# Side-chain substitutions in a minibinder against a Bowmanella thioredoxin domain protein

The target was a thioredoxin domain-containing protein from Bowmanella, and the sequence shown may represent a single domain of it.

Target sequence: MKVQFIVPLLLLLSGCMMTAEDAPSQSPERSNGQADTPAPTSRSLLLEDPAFRAEYEAYVPSRDELRKMTALRGKGVLVFYGDWCHDSKREVPRLLKLLDESQVNPAWLQLVPVDRNKQEPSGLYKQYKLRYTPTIIVLDQGIETHRMVERPKHSMASDLTGL

Starting minibinder, 86 residues: DRLEEFRREFEEILESASSIKELIRALQELAKRYGPGGSLSNKLRFTARAVEEGGIEESPEKLRYFKELFRALLEEFIEEARRASQ

Predicted starting complex, target first:
């Protein structure tokens, strides 16, 4: 009996993952109108949150990233995030800054807030198999081409464009 | 003006629709008649495809969520259209 594969899969210390593992910590009192259920949002509402706005203002995209963002022109961009998630508070504003500074207009951008169980009422989280927040998905004519999960592997622009 | 007529018809659809599929179809028909370009029309098309492909179950809770979502998208569209006329 050998367990030669121990996982040094440290769950990265992103609090988003640990929070999700806290099984049914939902209060038994179920929402009472001010529920945990995330409401739809907009770019302007998201940037009213000081943490999101501070990161938006502080982030300075590189010239190389801005150039790569042109490949998102005409694509759809779907963003799952949690306003309770510090990785989301870092990465989502950076995406918005990249789009603004590159002057790239995707065909659409949809921000989908999720609860601490990474769920939301539309069911998109299940359809796109959401596991970690944030997750940013690029779609070309409805077909997913790239995604960034939690944080970039290379850079955000590289992960979303494959460049 | 045409923007206020569009808003009114959009809101009437939000009030009258009794299912997510009815809501999406009615809004797509409206968008075609008035031709709202840009992100609203594209989001409606994305949502319609996602509902069809995802097999989203109809429920009063989901219908309410989609109505809230589309109302938020309408408000963004109206703001954008007013800025563009400056």
């Amino acid at each position: 009996m050998k367990v030669q594969f121990i996982v040094p899969l440290l769950l990265l210390l992103s609090g988003c993952m640990m929070t999700a593992e806290d099984a049914p910590s939902q209060s038994p009192e179920r929402s009472n109108g001010q529920a945990d259920t995330p409401a739809p949002t907009s770019r302007s509402l998201l940037l009213e949150d000081p943490a999101f706005r501070a990161e938006y203002e502080a982030y300075v995209p590189s010239r190389d990233e801005l150039r790569k963002m042109t490949a998102l022109r005409g694509k759809g961009v779907l963003v799952f995030y949690g306003d309770w998630c510090h990785d989301s508070k870092r990465e989502v504003p950076r995406l918005l800054k990249l789009l603004d500074e590159s002057q790239v207009n995707p065909a659409w951008l949809q921000l989908v807030p999720v609860d601490r169980n990474k769920q939301e009422p539309s069911g998109l989280y299940k359809q796109y198999k959401l596991r970690y927040t944030p997750t940013i998905i690029v779609l070309d004519q409805g077909i997913e081409t790239h995604r960034m999960v939690e944080r970039p592997k290379h850079s955000m622009a590289s992960d979303l464009t494959g460049l | 003006d045409r923007l206020e007529e569009f808003r009114r018809e959009f809101e009437e659809i939000l009030e009258s629709a009794s299912s997510i599929k009815e809501l999406i179809r009615a809004l797509q028909e409206l968008a075609k008649r008035y031709g709202p370009g840009g992100s609203l029309s594209n989001k409606l098309r994305f949502t319609a495809r996602a509902v069809e492909e995802g097999g989203i179950e109809e429920s009063p809770e989901k219908l309410r969520y989609f109505k809230e979502l589309f109302r938020a998208l309408l408000e963004e569209f109206i703001e954008e259209a007013r800025r563009a006329s400056q």

The site had two neighbouring parts. Binder helix 3 lay against a largely hydrophobic patch, formed by the target's Leu78 and Trp108 in strands and its Leu124 and Tyr128 in a helix. Binder helix 4 ran along two target loops, one carrying Pro40 and Ser42, the other Pro121 and Ser122.

All structures and binding effects described here were computed, and none were measured. Each mutant carried one substitution and was compared with the incumbent, the best design up to that point.

## Helix 4 and the target loops

Ala72→Val was evaluated, and the resulting binder was predicted to hold the target far more tightly than the starting design. The alanine had made no steady contact, whereas valine packed against the target's Pro40, Thr41, Ser42 and Leu45. Its two extra methyl groups probably filled space that alanine left empty, burying nonpolar surface with little flexibility to lose. This mutant became the incumbent.

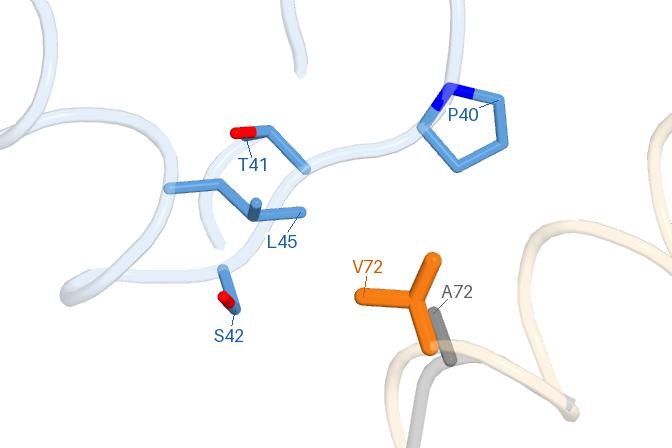
Ala72→Val beside target Pro40, Thr41, Ser42 and Leu45, with the old side chain in gray, the new one in orange and target residues in blue. Only one of the repeated predictions is pictured each time, with dashes for its possible hydrogen bonds; the text follows the consensus of the predictions, so the two can differ.

In terms of predicted binding, Glu61→Asn left the binder on par with the incumbent. Glutamate had only grazed the target's Gln34, and the shorter, neutral asparagine found no steady partner. The binder's Lys62 gained a hydrogen bond to the backbone of target Pro121, but with no net benefit, and Glu61 stayed.

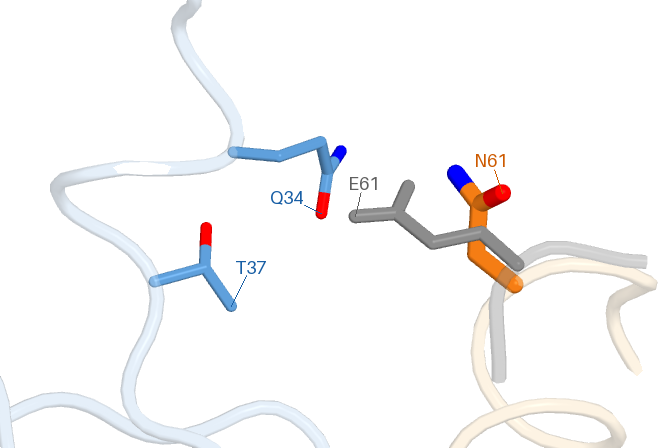
Glu61→Asn with target Gln34 and Thr37.

The Glu68→Arg mutant was expected to bind about as strongly as the incumbent. Both side chains rested on the target's Pro40, presumably through their nonpolar stems. Reversing the charge made little difference, which suggested that charge was not what this contact depended on. Glutamate was retained.

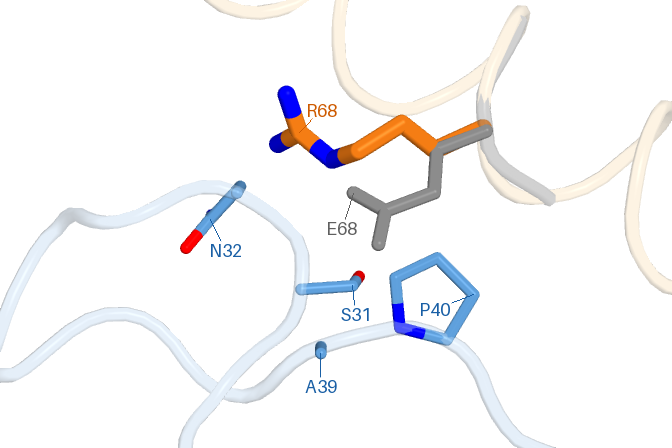
Glu68→Arg with target Ser31, Asn32, Ala39 and Pro40.

For Phe66→Ile, the computed verdict was strongly detrimental. Isoleucine still packed on the target's Ser122, as phenylalanine had. On helix 3, however, the binder's Ala50 settled against target Leu124, and its Asn42 lost a hydrogen bond to the backbone of target Ala107. These remote changes suggested that the large, flat ring helped position the two helices in a way that a smaller, branched side chain could not. Phe66 was kept.

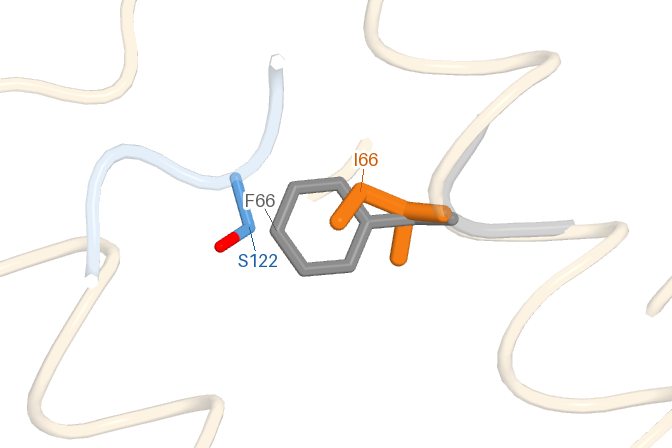
Phe66→Ile with target Ser122.

Glu76→Phe came out as a large regression in predicted binding. Glutamate had lain against the target's Ser42, but the mutant could not be placed on the target with confidence, so it had no reliable contacts to examine. A rigid aromatic ring may have been a poor match for this polar stretch of the target. The substitution was dropped.

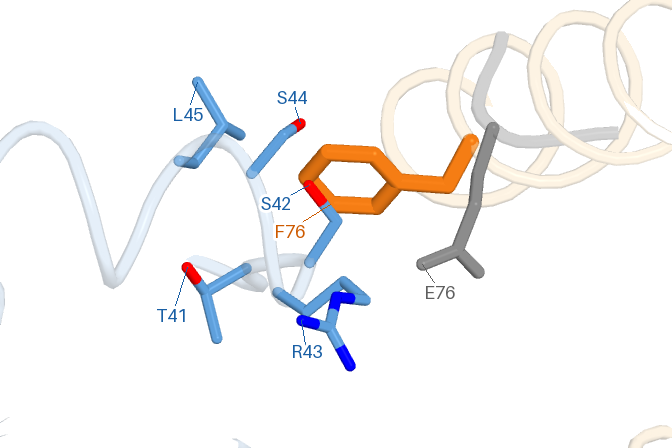
Glu76→Phe, with the mutant laid onto the earlier design's pose, beside target Thr41, Ser42, Arg43, Ser44 and Leu45.

Relative to the incumbent, Arg64→Lys seemed to leave modelled complex formation unaffected. Neither residue touched the target steadily, and the exchange preserved a long, positively charged side chain. Arg64 remained.

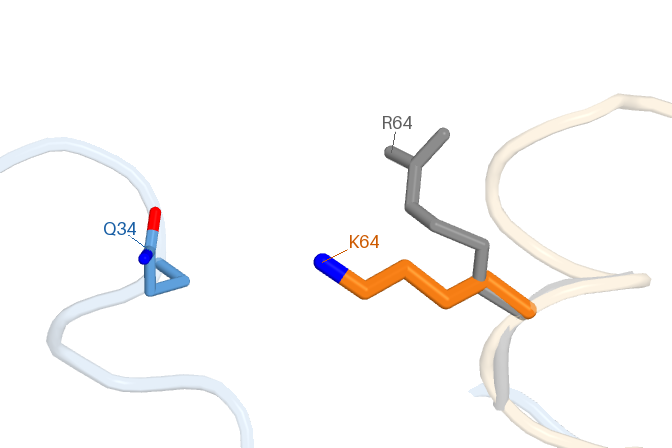
Arg64→Lys with target Gln34.

When Glu79→Asp was evaluated, the binder was predicted to be about as tight as the incumbent. Shortening the acidic side chain by one methylene removed a faint contact with the target's Ser44. That contact apparently contributed little, and the incumbent stood.

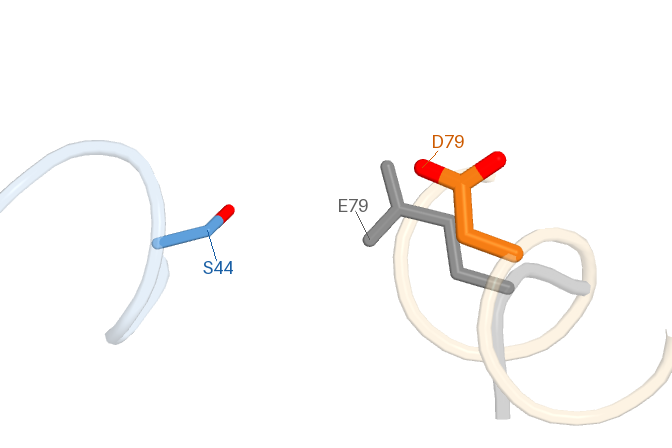
Glu79→Asp with target Ser44.

## Helix 3 and the hydrophobic patch

Ala50→Asp made the binder far inferior to the incumbent in predicted binding. Alanine had only brushed the target's Leu124 and Gln127, while aspartate packed on Leu124 and hydrogen-bonded to Gln127. The binder's Lys43 also reached target Gln110, and its Arg49 bonded to the backbone of target Gly142.

Added contacts can therefore mislead. Pressing a carboxylate against leucine strips away its water, and that cost probably outweighed the new interactions. The mutant was discarded.

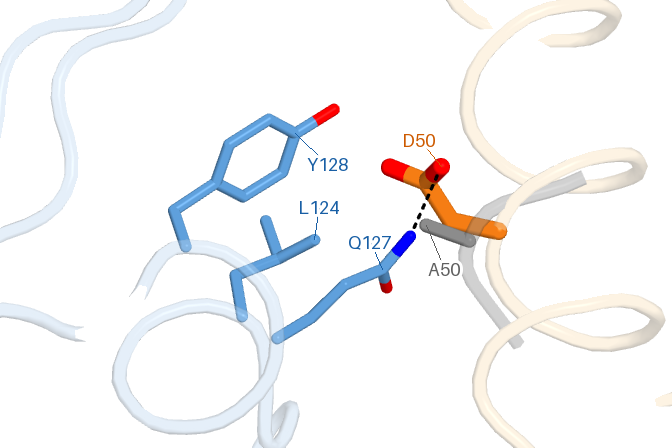
Ala50→Asp with target Leu124, Gln127 and Tyr128.

The Ala50→Ser mutant was expected to bind as strongly as the incumbent. Serine stayed in light contact with the target's Leu124 and Gln127 and also skimmed Tyr128. Since a small hydroxyl was tolerated, the trouble with aspartate more likely lay in its charge or size than in polarity alone. Alanine was retained.

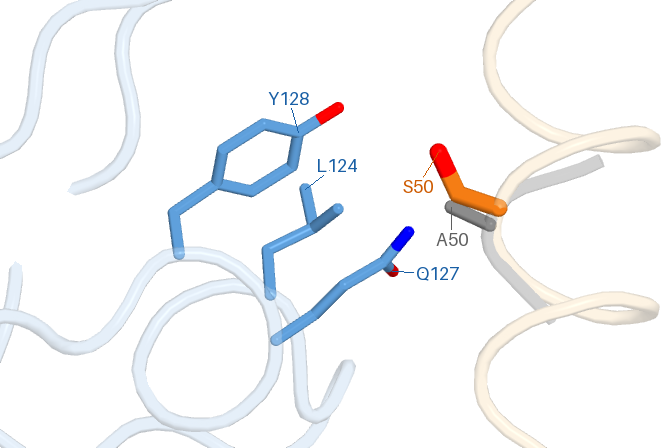
Ala50→Ser with target Leu124, Gln127 and Tyr128.

For Ser39→Asp, the computed verdict was inconsequential. Serine had been at the fringe of the target's Ala107 and Trp108. Aspartate packed on Trp108 and hydrogen-bonded to the backbone of target Leu109, against which the binder's Lys43 now packed too. The cost of partly burying a charge may have cancelled these gains, and the substitution was not adopted.

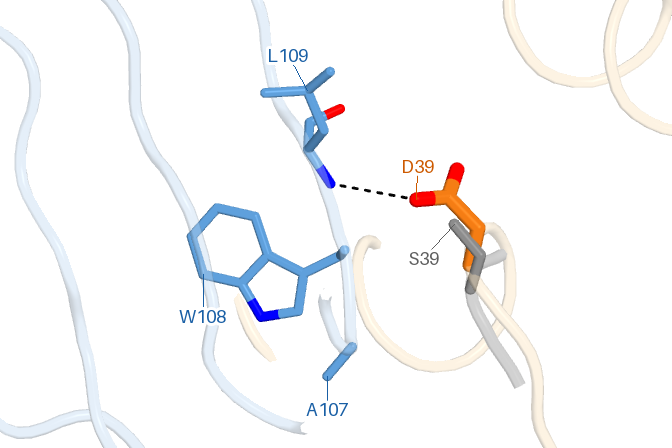
Ser39→Asp with target Ala107, Trp108 and Leu109.

Glu53→Ile registered no real change from the incumbent in predicted binding. Glutamate and isoleucine alike made only glancing contact with the target's Gln127. A hydrophobic side chain generally helps when it has a surface to bury itself against, and this one seemed to find none. Glu53 stayed.

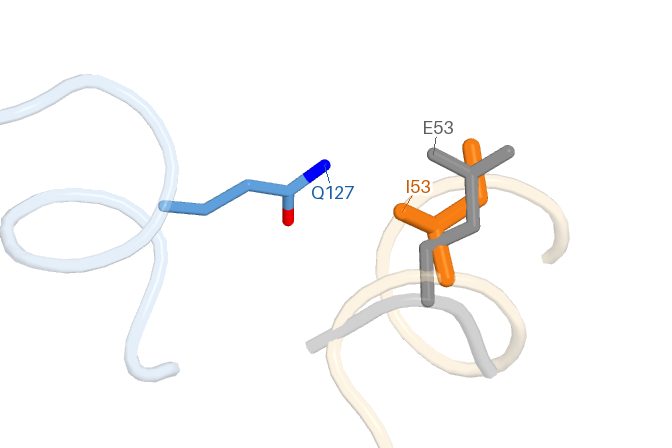
Glu53→Ile with target Gln127.

## Around the target's Pro40 and Trp108

Relative to the incumbent, Leu69→Met appeared neither to favor nor to disfavor the modelled complex. Methionine took over leucine's packing on the target's Pro40, consistent with either nonpolar side chain being able to cover the proline ring. The binder's Lys43 gained packing on target Leu109, and its Lys62 a hydrogen bond to the backbone of target Pro121, without an overall advantage. Leucine was kept.

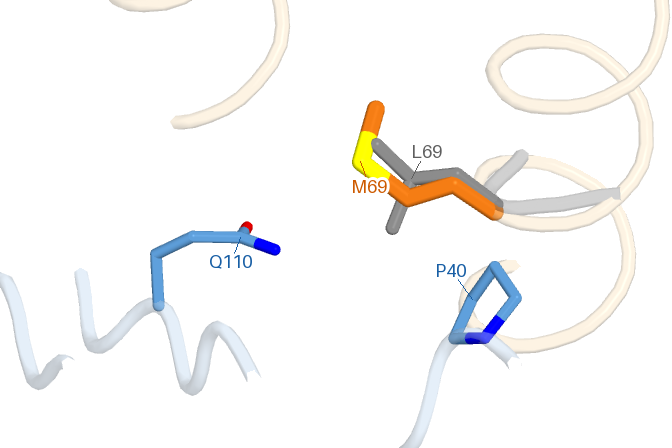
Leu69→Met, with the old binder laid onto the new pose, beside target Pro40 and Gln110.

Evaluating Phe46→Tyr gave a binder predicted to be looser than the incumbent. Phenylalanine had sat among the target's Leu78, Trp108, Leu124 and Tyr128. Tyrosine kept only Trp108 from that group, and instead packed on target Gly142 and hydrogen-bonded to its backbone. The binder's Ala50 came to rest on target Leu124, while its Asn42 lost the bond to the backbone of target Ala107.

The hydroxyl's need for a polar partner probably drew the ring out of its hydrophobic seat, a poor trade for a hydrogen bond. Phe46 remained.

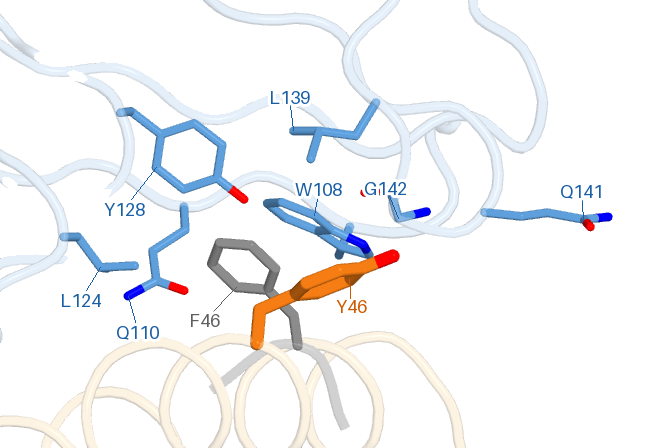
Phe46→Tyr with target Trp108, Gln110, Leu124, Tyr128, Leu139, Gln141 and Gly142.

In terms of predicted binding, Glu68→Leu put the binder level with the incumbent. Leucine packed on the target's Pro40 just as glutamate and arginine had. A fully nonpolar side chain apparently extracted nothing more from this contact, so it was not carried forward.

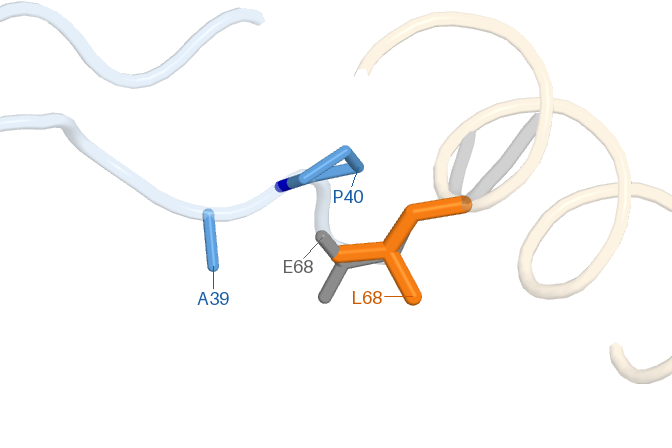
Glu68→Leu with target Ala39 and Pro40.

The Ser39→Gln mutant was expected to bind more strongly than the incumbent. Where serine had scarcely reached the target, glutamine packed on Trp108 and hydrogen-bonded to the backbone of Leu109. Aspartate had made the same contacts without benefit, so the contacts alone did not explain the gain. Glutamine may have made them more cheaply, being uncharged, longer and better suited to a helix. This mutant, carrying both Val72 and Gln39, became the incumbent.

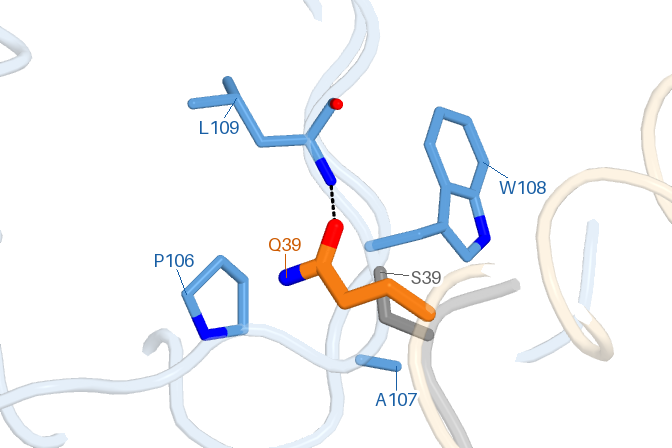
Ser39→Gln with target Pro106, Ala107, Trp108 and Leu109.

## Helix 4 beside the target's prolines

For Glu68→Ala, the computed effect on binding was negligible. Even a lone methyl group maintained the packing on the target's Pro40, suggesting that the useful part of this residue lay close to the helix backbone. The incumbent was unchanged.

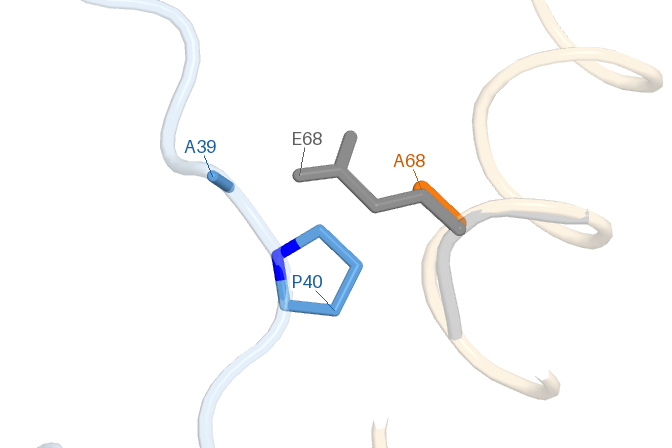
Glu68→Ala with target Ala39 and Pro40.

Tyr65→Leu marked a large regression from the incumbent in predicted binding. Tyrosine had spanned both target loops, touching Pro40, Pro121 and Ser122. With leucine, no trustworthy arrangement of the complex emerged. Aromatic rings stack well against prolines, and leucine probably lacked the reach and flat face to bridge these two. Tyr65 was kept.

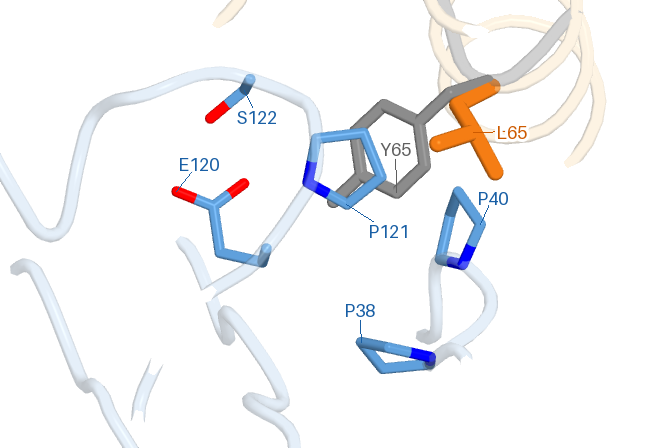
Tyr65→Leu, with the mutant laid onto the earlier design's pose, beside target Pro38, Pro40, Glu120, Pro121 and Ser122.

Relative to the incumbent, Glu68→Pro seemed to disfavor the modelled complex. Packing on the target's Pro40 dwindled to a slight touch. The binder's Gln39 also lost its hydrogen bond to target Leu109, and its Ile56 came away from target Ser122. Because arginine, leucine and alanine had all been tolerated, the likely cause was the backbone: proline lacks the amide hydrogen a helix needs and may have distorted helix 4. It was not adopted.

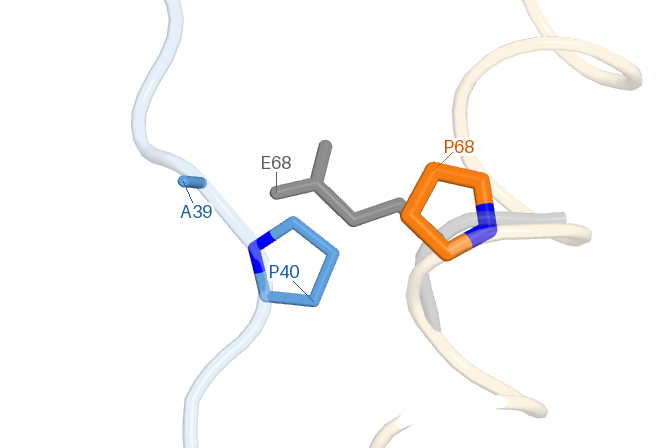
Glu68→Pro with target Ala39 and Pro40.

## What the target wanted from a binder

The best design overall combined Ala72→Val and Ser39→Gln. It had a confidently modelled interface and was predicted to bind far better than the starting design.

Final sequence: DRLEEFRREFEEILESASSIKELIRALQELAKRYGPGGQLSNKLRFTARAVEEGGIEESPEKLRYFKELFRVLLEEFIEEARRASQ

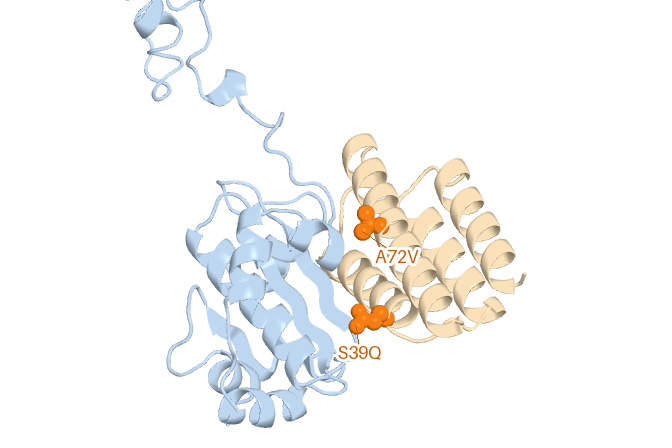
The whole final complex, with the target in pale blue, the binder in pale orange and the side chains that differ from the start as orange spheres.

On helix 3, the predictions favored phenylalanine at binder position 46, seated among the target's Leu78, Trp108, Leu124 and Tyr128, and a small, uncharged residue at 50. They preferred neutral glutamine at 39, lying on target Trp108 and bonding to the Leu109 backbone. The binder's Asn42 and Lys43 also bonded to the target backbone there, and its Ile56 touched target Ser122, though these three were never varied.

On helix 4, they favored aromatic rings at 65 and 66, leucine or methionine at 69, and glutamate over phenylalanine at 76. The largest predicted gain came from a compact hydrophobe, valine, at 72, which in the final complex packed on the target's Thr41, Ser42 and Leu45. Binder positions 53, 61, 64 and 79 tolerated the substitutions tried, and 68 accepted all but proline.

The predictions argued against a carboxylate beside target Leu124, a hydroxyl on the ring at binder position 46, smaller aliphatic residues at 65 or 66, and proline within helix 4. New hydrogen bonds were not enough by themselves, and appeared to help only when they neither buried a charge nor displaced good hydrophobic packing.